User: What is this target, and which part of it does the binder use? The target sequence is: MITCAHQVGKWSFHEAEQRILTWIAEDEIRMSELQAVRELNLPDWCIGAGYVRNLVWDKLHRYAEPTPLNDVDVVYYDPLCTQESMEKLYEQALQAKLPYRKWSFKNQARMHMLNGNEPFVSTADAMMHWPELMTAVGVRMEPDGALTFICPWGEQALQDLMAMHIRQSPKFKDRVYYEARVRNKGWQVTWPYVRMK
The starting binder, a minibinder, is: GNLTEKEYRKKIKQVKKQVALSKKAVKVIKQLYKDLKAKGRPEDAYRLKNYKILIVVFKKWHKEAKEELVKTKAELAEHLA

Structure prediction before any mutation:
């Protein structure tokens, strides 16, 4: 059920998605980064988490300059090429090309061995296990240059993102770790309108 | 253009690193391709295709890095003139 609020809560999923993608398309730095990652031809890839969330919250706070974003995670799903050395090769090559981010590449097809979970079946499936709903969002650039929004939790995550709500994922059970993480990230200091839910 | 001499020299250092690392990436992928192809296994077709794509991509990045190095060195020289 979509709650009809007189503010941000009136965004339909498609309207919010289109707004987010427009903000990304207007960001020349992010567009050049997406173009570089696209060239690597990684299956089922996206750049997620703060790459989308921070941009959205900067825009909603009407900041003239972007807040810092140093660590950027590229996630992808390649069950046929799972060598960690490939992740390191991508990281080194992209880091050299685009040095103002700290790039990380993680093949979600190998992550179950680290977490003791059953194997993930896609990048989106893996993202559902990230600690917060509004963090489990991403963007990819398609071969034709079009942007695709990845939002596995759907409307709830998008509403949390646009309403500036921090909400623990129901698939992330370690509350002690979650609370420490949210405290250490300092999101409510950086973005004063953001609230825990 | 609008960089200081110190900023140009920092950029040149970074682009030299980009040239070196893209060249290394080409070499690494070419060796991985050669070794995997020599096994002659049909199940390796996906990985071989992926390696061929990456060779092309990293060669492109290497060429672009070399061009950027030449351009940045020329801009510094003009700044100092």
């Amino acid at each position: 059920m979509i709650t009809c609020a007189h503010q941000v809560g009136k965004w339909s999923f498609h309207e919010a998605e289109q707004r987010i993608l427009t903000w990304i398309a207007e960001d020349e730095i992010r567009m050049s980064e997406l173009q570089a990652v696209r060239e690597l031809n990684l299956p089922d890839w996206c750049i997620g988490a703060g790459y989308v969330r921070n941009l959205v919250w900067d825009k909603l706070h009407r900041y003239a300059e972007p807040t810092p974003l140093n660590d950027v995670d590229v996630v992808y799903y390649d069950p046929l090429c799972t060598q960690e050395s490939m992740e390191k090769l991508y990281e080194q090559a992209l880091q050299a090309k685009l040095p103002y981010r700290k790039w990380s590449f993680k093949n979600q097809a190998r992550m179950h061995m680290l977490n003791g979970n059953e194997p993930f079946v896609s990048t989106a499936d893996a993202m559902m296990h990230w600690p917060e709903l509004m963090t489990a969002v991403g963007v990819r650039m398609e071969p034709d240059g079009a942007l695709t929004f990845i939002c596995p939790w759907g409307e709830q995550a998008l509403q949390d993102l646009m309403a500036m709500h921090i909400r623990q994922s129901p698939k992330f059970k370690d509350r002690v770790y979650y609370e420490a993480r949210v405290r250490n990230k300092g999101w409510q200091v950086t973005w004063p309108y953001v609230r825990m839910k | 253009g609008n960089l200081t001499e110190k900023e140009y020299r920092k950029k040149i250092k970074q682009v030299k690193k980009q040239v070196a690392l893209s060249k290394k990436a080409v070499k690494v992928i070419k060796q991985l391709y050669k070794d995997l192809k020599a096994k002659g296994r049909p199940e390796d077709a996906y990985r071989l295709k992926n390696y061929k794509i990456l060779i092309v991509v990293f060669k492109k990045w290497h060429k672009e890095a070399k061009e950027e190095l030449v351009k940045t060195k020329a801009e510094l020289a003009e700044h100092l003139a």

Advisor: The target is a nucleotidyltransferase family protein from Paenibacillus, and the sequence may be just one domain of it. The site combines two helical stretches, one with Ala36, Glu39 and Leu40, the other running from Met86 to Lys97, with nearby loops that include Asn41, Asp78, Leu80, Cys81, Gln83 and Pro99. It is greasy in the middle, with charged and polar groups around it. The binder meets it with two helices. Everything said here about structure or binding comes from computed models; no experiment has tested it.

User: The starting design is the first reference. Its Lys60, on the second helix, forms a salt bridge with the target's Glu39. What does Lys60Trp do?

Advisor: Lys60Trp is predicted to bind much more weakly, so the reference stays as it is. The lysine's positive charge pairs with the negative Glu39, whereas the tryptophan settles into no lasting contact with the target. The binder's Trp61 next door also loses its packing on the target's Ala36. A likely reason is that a large neutral ring cannot replace the lost charge pair.

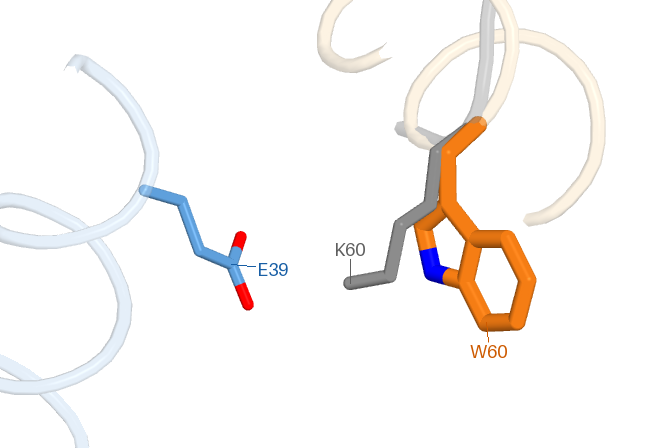
Lys60Trp beside the target's Glu39, with the old side chain in gray, the new one in orange and the target in blue. Only one of the repeated predictions is pictured each time, with dashes for its possible hydrogen bonds; the text follows the consensus of the predictions, so the two can differ.

User: Arg47 is on the same helix and packs against the target's Cys81. What about Arg47Gln?

Advisor: This mutation is predicted to weaken binding, and it is not kept. Glutamine still packs on Cys81, but the binder's Tyr46 loses its packing on the target's Asp78. One plausible reading is that the shorter, uncharged side chain supports this edge less well, with the nearby acidic Asp78 no longer facing a positive charge.

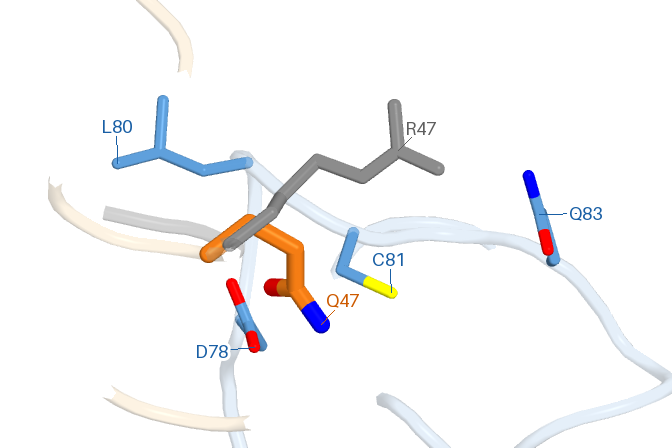
Arg47Gln near the target's Asp78, Leu80, Cys81 and Gln83.

User: The next round changes three residues of the second helix: Ile53Thr, Trp61Gln and Glu64Tyr. In the reference, Ile53 packs on the target's Asn41, Trp61 covers Ala36, Leu40, Ala93, Leu94 and Lys97 while hydrogen-bonding to Glu39, and Glu64 forms a salt bridge with Lys97. How does the trio fare?

Advisor: Together, the three are expected to reduce affinity sharply, and the reference is unchanged. The model does not place any of the new side chains reliably, so there are no new contacts to interpret. The set does remove a broad aromatic surface and a negative charge facing Lys97, which may contribute, but the round cannot say which mutation matters most.

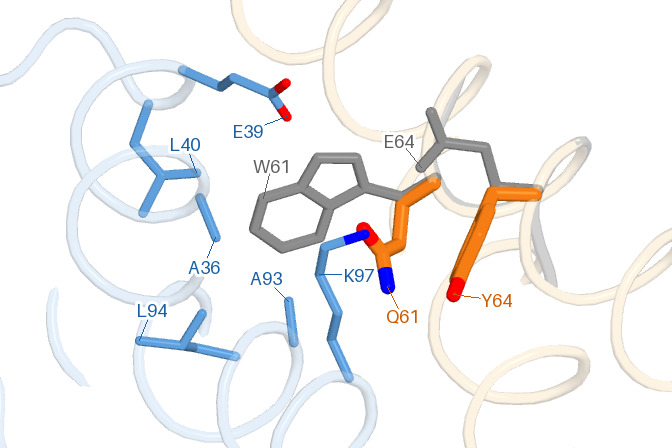
Trp61Gln and Glu64Tyr, laid onto the earlier pose, near the target's Ala36, Glu39, Leu40, Ala93, Leu94 and Lys97.

User: Then consider position 61 by itself. Trp61Phe keeps an aromatic ring but makes it smaller. What happens?

Advisor: On this reference, Trp61Phe is predicted to diminish binding by a large margin, and tryptophan stays. Phenylalanine cannot form the side-chain hydrogen bond that tryptophan makes to the target's Glu39, and it has less surface to cover the neighboring residues. That may be the cause in this setting, but the new pose is too uncertain to confirm it.

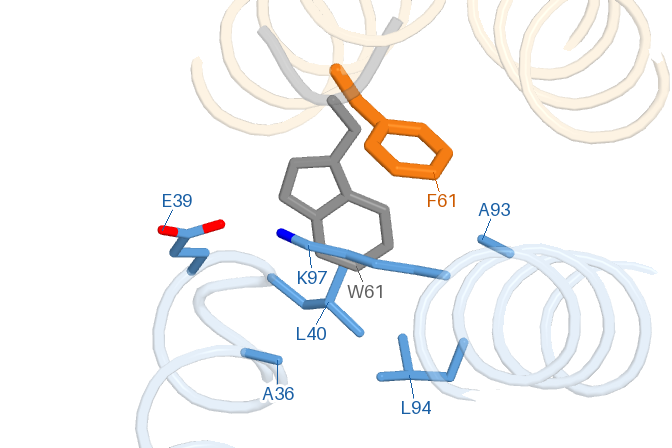
Trp61Phe near the target's Ala36, Glu39, Leu40, Ala93, Leu94 and Lys97.

User: Now a round with two mutations on the first helix and one on the second: Gln14His, Lys17Ser and Ile53Val. Gln14 hydrogen-bonds to the backbone of the target's Ala96 and packs on Pro99, while Lys17 only grazes Ala96. What is the result?

Advisor: The combination is predicted to bind much more weakly, leaving the reference in place. His14 and Ser17 hold no lasting contact with the target, and Val53 makes only marginal contact with Glu39 and Asn41. The lost hydrogen bond and the smaller greasy side chain at 53 could both play a part, but the three effects cannot be separated.

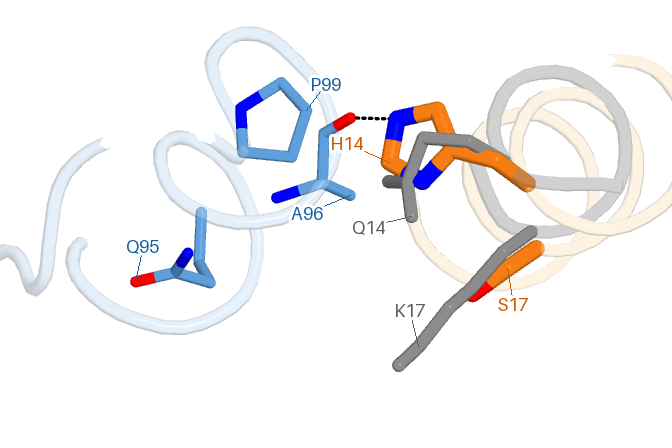
Gln14His and Lys17Ser near the target's Gln95, Ala96 and Pro99.

User: Asn50 lies on the second helix, with only slight contact to the target's Tyr90. What does Asn50Arg change?

Advisor: Asn50Arg is predicted to bind more tightly, and it becomes part of the reference. The arginine side chain hydrogen-bonds to the backbone of the target's Leu40 and Asn41, and to Tyr90. There is a cost: the binder's Ile53 loses its packing on Asn41, and Leu54 and Phe58 lose theirs on Leu40. The gain probably reflects a longer side chain, rich in hydrogen-bonding groups, reaching polar partners that asparagine does not.

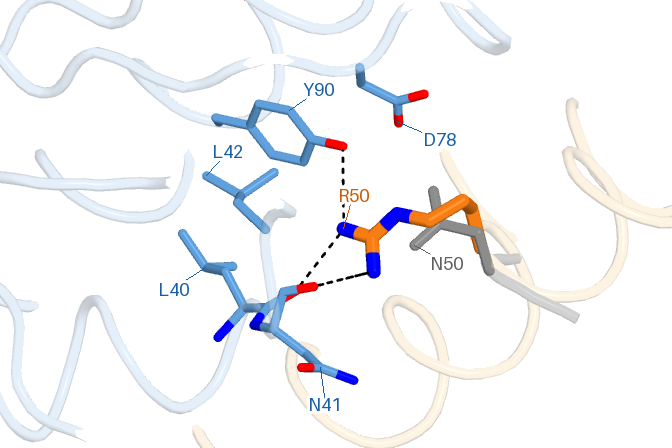
Asn50Arg near the target's Leu40, Asn41, Leu42, Asp78 and Tyr90.

User: With Arg50 in place, look at Tyr46, which hydrogen-bonds to the target's Asp78 and packs on Asp78 and Leu80. What about Tyr46His?

Advisor: The histidine version is expected to reduce affinity, so Tyr46 remains. Oddly, His46 keeps the hydrogen bond to Asp78 and the packing on both residues. The visible difference is at the binder's Gln18, which loses its hydrogen bonds to the backbone of Ala96 and Lys97 while gaining packing on Lys97. Those losses may matter, but the contacts at position 46 itself do not explain the drop.

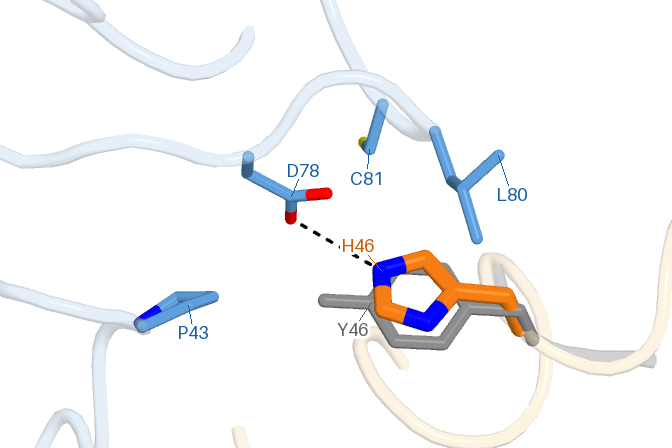
Tyr46His near the target's Pro43, Asp78, Leu80 and Cys81.

User: Position 47 comes up again, this time with an aromatic ring: Arg47Phe, replacing the arginine that packs on Cys81. Does the ring help or hurt?

Advisor: It hurts: binding is predicted to be much weaker, and Arg47 stays. Phe47 packs on both Leu80 and Cys81, so it touches more of the target than before. Elsewhere, Gln18 loses its hydrogen bond to the backbone of Lys97. As with glutamine here, a positive charge near Asp78 disappears, which is one possible reason; extra greasy contact does not make up for whatever is lost.

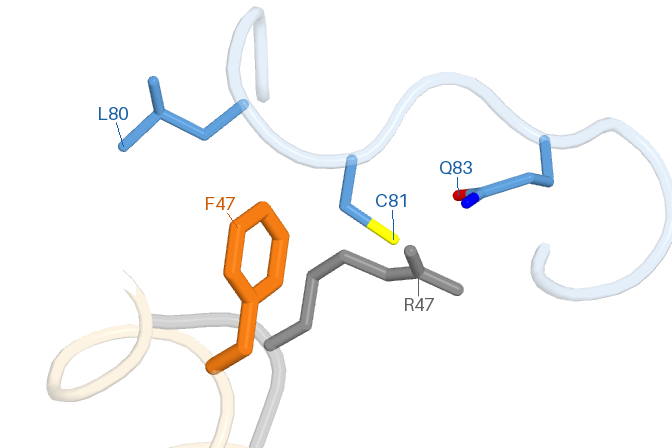
Arg47Phe near the target's Leu80, Cys81 and Gln83.

User: Val57 packs on the target's Glu39 from the second helix. Would Val57His, with a polar ring, do better or worse?

Advisor: Worse, by a wide margin: Val57His is predicted to weaken binding strongly, and valine is retained. This happens even though His57 hydrogen-bonds to the backbone of Glu39 and packs on Glu39 and Leu40. Tyr46 and Arg47 also gain packing, on Cys81 and Gln83. Against that, Gln14 loses Pro99, while Val28 and Phe58 lose Leu89. Perhaps the bulkier side chain disturbs the fit of the two helices, making the local gains a poor trade.

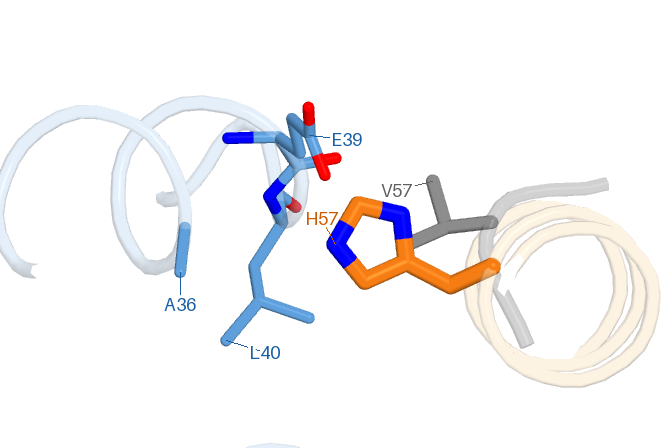
Val57His near the target's Ala36, Glu39 and Leu40.

User: The following round combines Ser22Arg on the first helix with Tyr46Phe and Val57Glu on the second. Ser22 barely meets Ala96; the other two hold the contacts already described. What is predicted?

Advisor: This trio is predicted to diminish binding greatly, and none of it is adopted. No new side chain has a dependable position, so the contacts offer no direct explanation. Val57Glu does put a negative charge close to the target's negative Glu39, which is a reasonable suspect, and Tyr46Phe removes the hydroxyl group. Still, the blame cannot be divided among them.

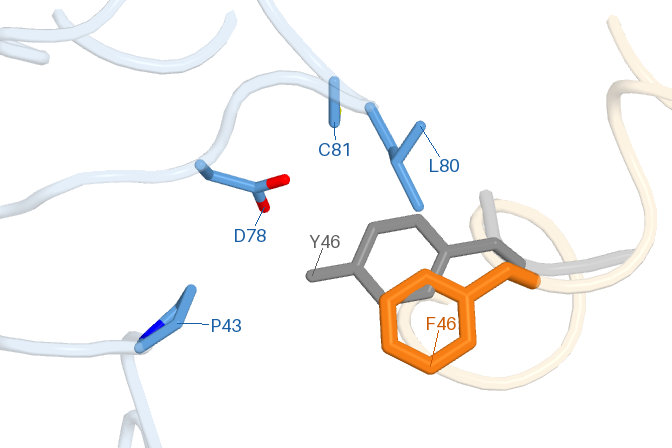
Tyr46Phe, laid onto the earlier pose, near the target's Pro43, Asp78, Leu80 and Cys81.

User: Another trio reworks the greasy middle: Ala25Met, Phe58Leu and Trp61Phe. In the reference, Ala25 just reaches Leu89 and Ala93, Phe58 packs on those same two residues, and Trp61 has its broad contacts and its hydrogen bond to Glu39. How does this set do?

Advisor: The set is predicted to strengthen binding, and all three mutations enter the reference. Met25 packs on the target's Leu89, Gln92 and Ala93. Leu58 keeps Ala93 but gives up Leu89, and Phe61 packs on Ala36, Glu39, Ala93 and Lys97 without the old hydrogen bond. Tyr46, Arg47 and Ile53 gain packing on Cys81, Gln83 and Leu40, while Val28 loses Leu89. Greasy bulk may simply be better distributed across the two helices. Trp61Phe does badly alone on the starting design, so its effect seems to depend on its surroundings, and no single member earns the credit.

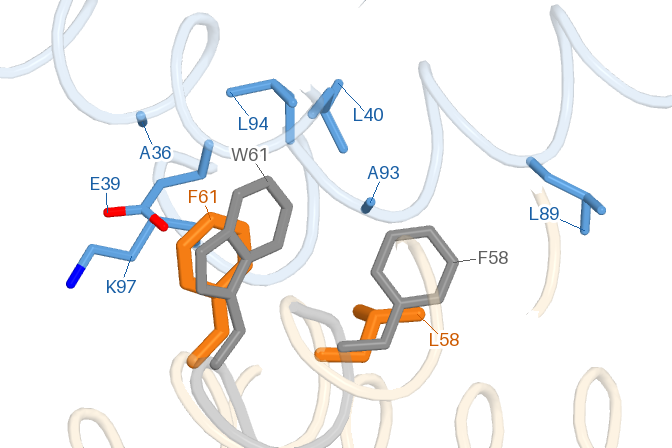
Trp61Phe and Phe58Leu near the target's Ala36, Glu39, Leu40, Leu89, Ala93, Leu94 and Lys97.

User: From this new reference, take Tyr46Phe, Ile53Met and Leu58Gly together. Tyr46 now packs on Cys81 as well as Asp78 and Leu80, Ile53 packs on Leu40, and Leu58 on Ala93. What follows?

Advisor: Affinity is expected to be greatly reduced, and the reference does not move. The model gives no trustworthy placement for the three new side chains. Glycine removes the whole greasy side chain at 58 and tends to loosen helices, so it may well contribute, as may the missing tyrosine hydroxyl. The round does not isolate either one.

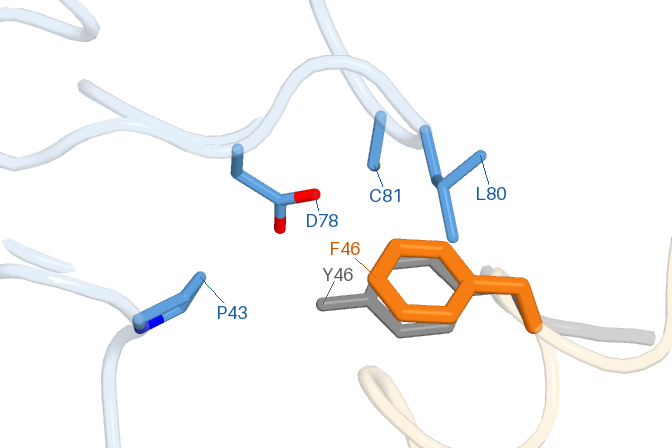
Tyr46Phe, laid onto the earlier pose, near the target's Pro43, Asp78, Leu80 and Cys81.

User: Gln18, on the first helix, hydrogen-bonds to the backbone of Ala96 and Lys97 and packs on Ala96 and Pro99. What does Gln18Trp do?

Advisor: Gln18Trp is predicted to bind far more weakly, so glutamine stays. The tryptophan has no confidently modelled position. The likely problem is size: a bulky ring is hard to fit where a slimmer polar side chain lies close to the target.

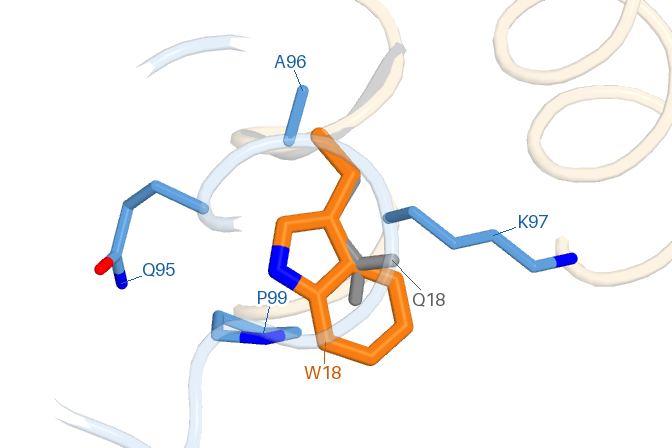
Gln18Trp, laid onto the earlier pose, near the target's Gln95, Ala96, Lys97 and Pro99.

User: Ile53Met now comes up without companions. Isoleucine packs on Leu40; how does methionine compare?

Advisor: Ile53Met is predicted to leave binding essentially unchanged, and the reference keeps isoleucine. Met53 packs on the target's Asn41 instead of Leu40, while Phe61 loses Ala36. Both side chains are greasy and similar in size, which may be why the swap is nearly neutral. It also suggests that Ile53Met is not the main fault in the earlier trio.

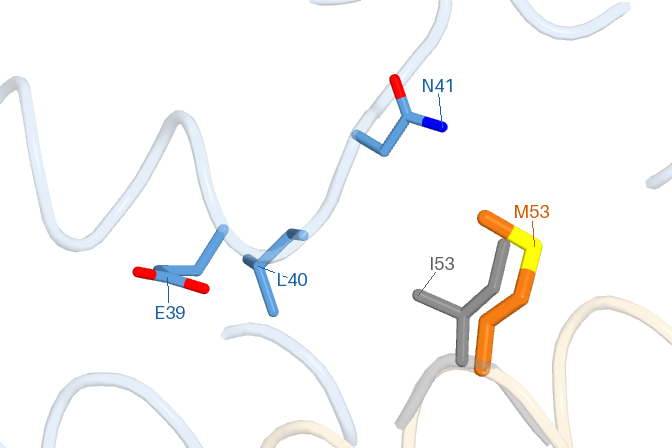
Ile53Met near the target's Glu39, Leu40 and Asn41.

User: Back at position 18, Gln18Ser goes small instead of large. What is the effect?

Advisor: There is no clear predicted change in affinity, and Gln18 is kept. Ser18 retains a hydrogen bond to the backbone of Ala96, but loses the one to Lys97 and the packing on Ala96 and Pro99. A small polar side chain apparently preserves enough here, in contrast to the bulky tryptophan.

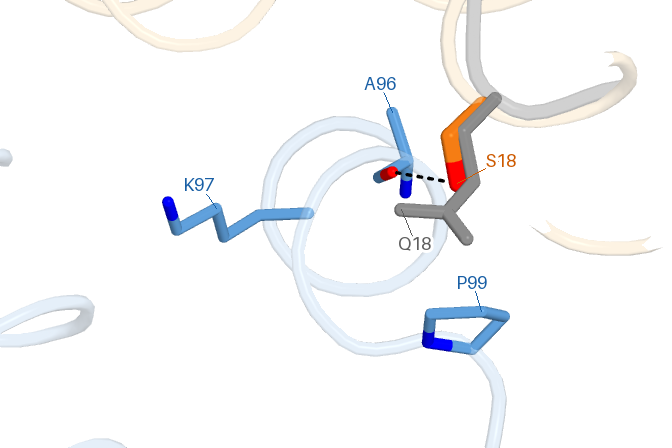
Gln18Ser near the target's Ala96, Lys97 and Pro99.

User: Consider Tyr51Leu, Leu54Phe and Lys60Gln together. Tyr51 packs on Met86 and Leu89, Leu54 on Leu89 and Tyr90, and Lys60 packs on Glu39 and forms a salt bridge with it. Where does that lead?

Advisor: The three together are predicted to weaken binding, and the reference holds. Phe54 spreads over Leu40, Met86, Leu89, Tyr90 and Ala93, but Leu51 keeps only Met86 and Gln60 has no stable contact. Gln18 also loses its packing on Ala96 and Pro99, and Arg50 its hydrogen bond to Tyr90. Losing the charge pair with Glu39 is a plausible contributor, in line with Lys60Trp, though the trio does not prove it.

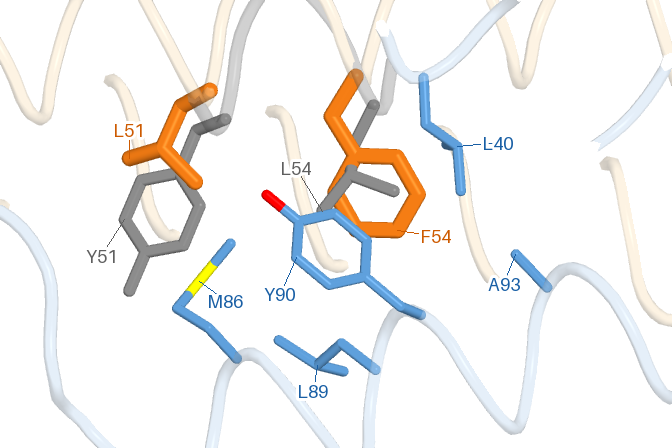
Leu54Phe and Tyr51Leu near the target's Leu40, Met86, Leu89, Tyr90 and Ala93.

User: So which design is best overall, and how does it compare with the start?

Advisor: The best is the reference carrying Asn50Arg, Ala25Met, Phe58Leu and Trp61Phe. It is predicted to bind much more tightly than the starting design, and its interface is modelled with confidence. Its sequence is: GNLTEKEYRKKIKQVKKQVALSKKMVKVIKQLYKDLKAKGRPEDAYRLKRYKILIVVLKKFHKEAKEELVKTKAELAEHLA

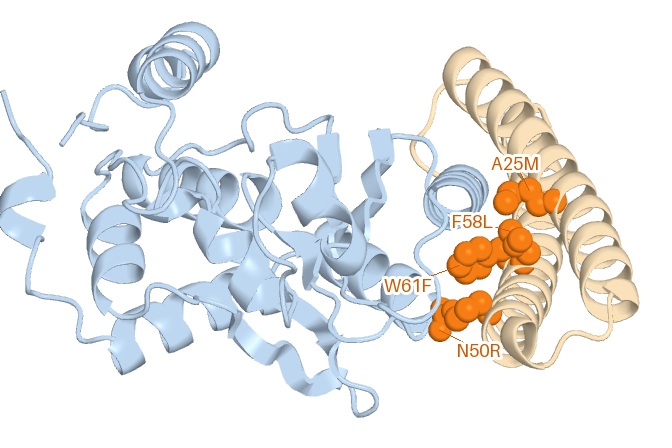
The whole final complex, with the target in pale blue, the binder in pale orange and the side chains that differ from the start as orange spheres.

User: What does this target want from a binder?

Advisor: The predictions favor a greasy center framed by well-placed charges and hydrogen bonds. In the center, Met25, Leu58 and Phe61 work as a set against Leu89, Ala93 and their neighbors, but Trp61Phe is unfavorable alone on the starting design. Position 53 accepts isoleucine or methionine about equally, and position 57 suits valine better than histidine. Glutamate at 57 appears only in a failing group.

Around that center, the predictions favor a long, hydrogen-bonding arginine at 50, reaching Leu40, Asn41 and Tyr90. They also favor lysine at 60, opposite Glu39, and arginine at 47, where both glutamine and phenylalanine do worse. Tyrosine at 46 beats histidine, while phenylalanine there is seen only in failing groups. At 18, a modest polar side chain, glutamine or serine, suits the backbone near Ala96. Glu64 pairs with Lys97, though its replacement is never tested alone.

What to avoid is a bulky tryptophan at 18 or 60, and the loss of charge at 47 or 60. Extra contact is not enough by itself: Arg47Phe and Val57His both gain some, yet are predicted to bind much more weakly.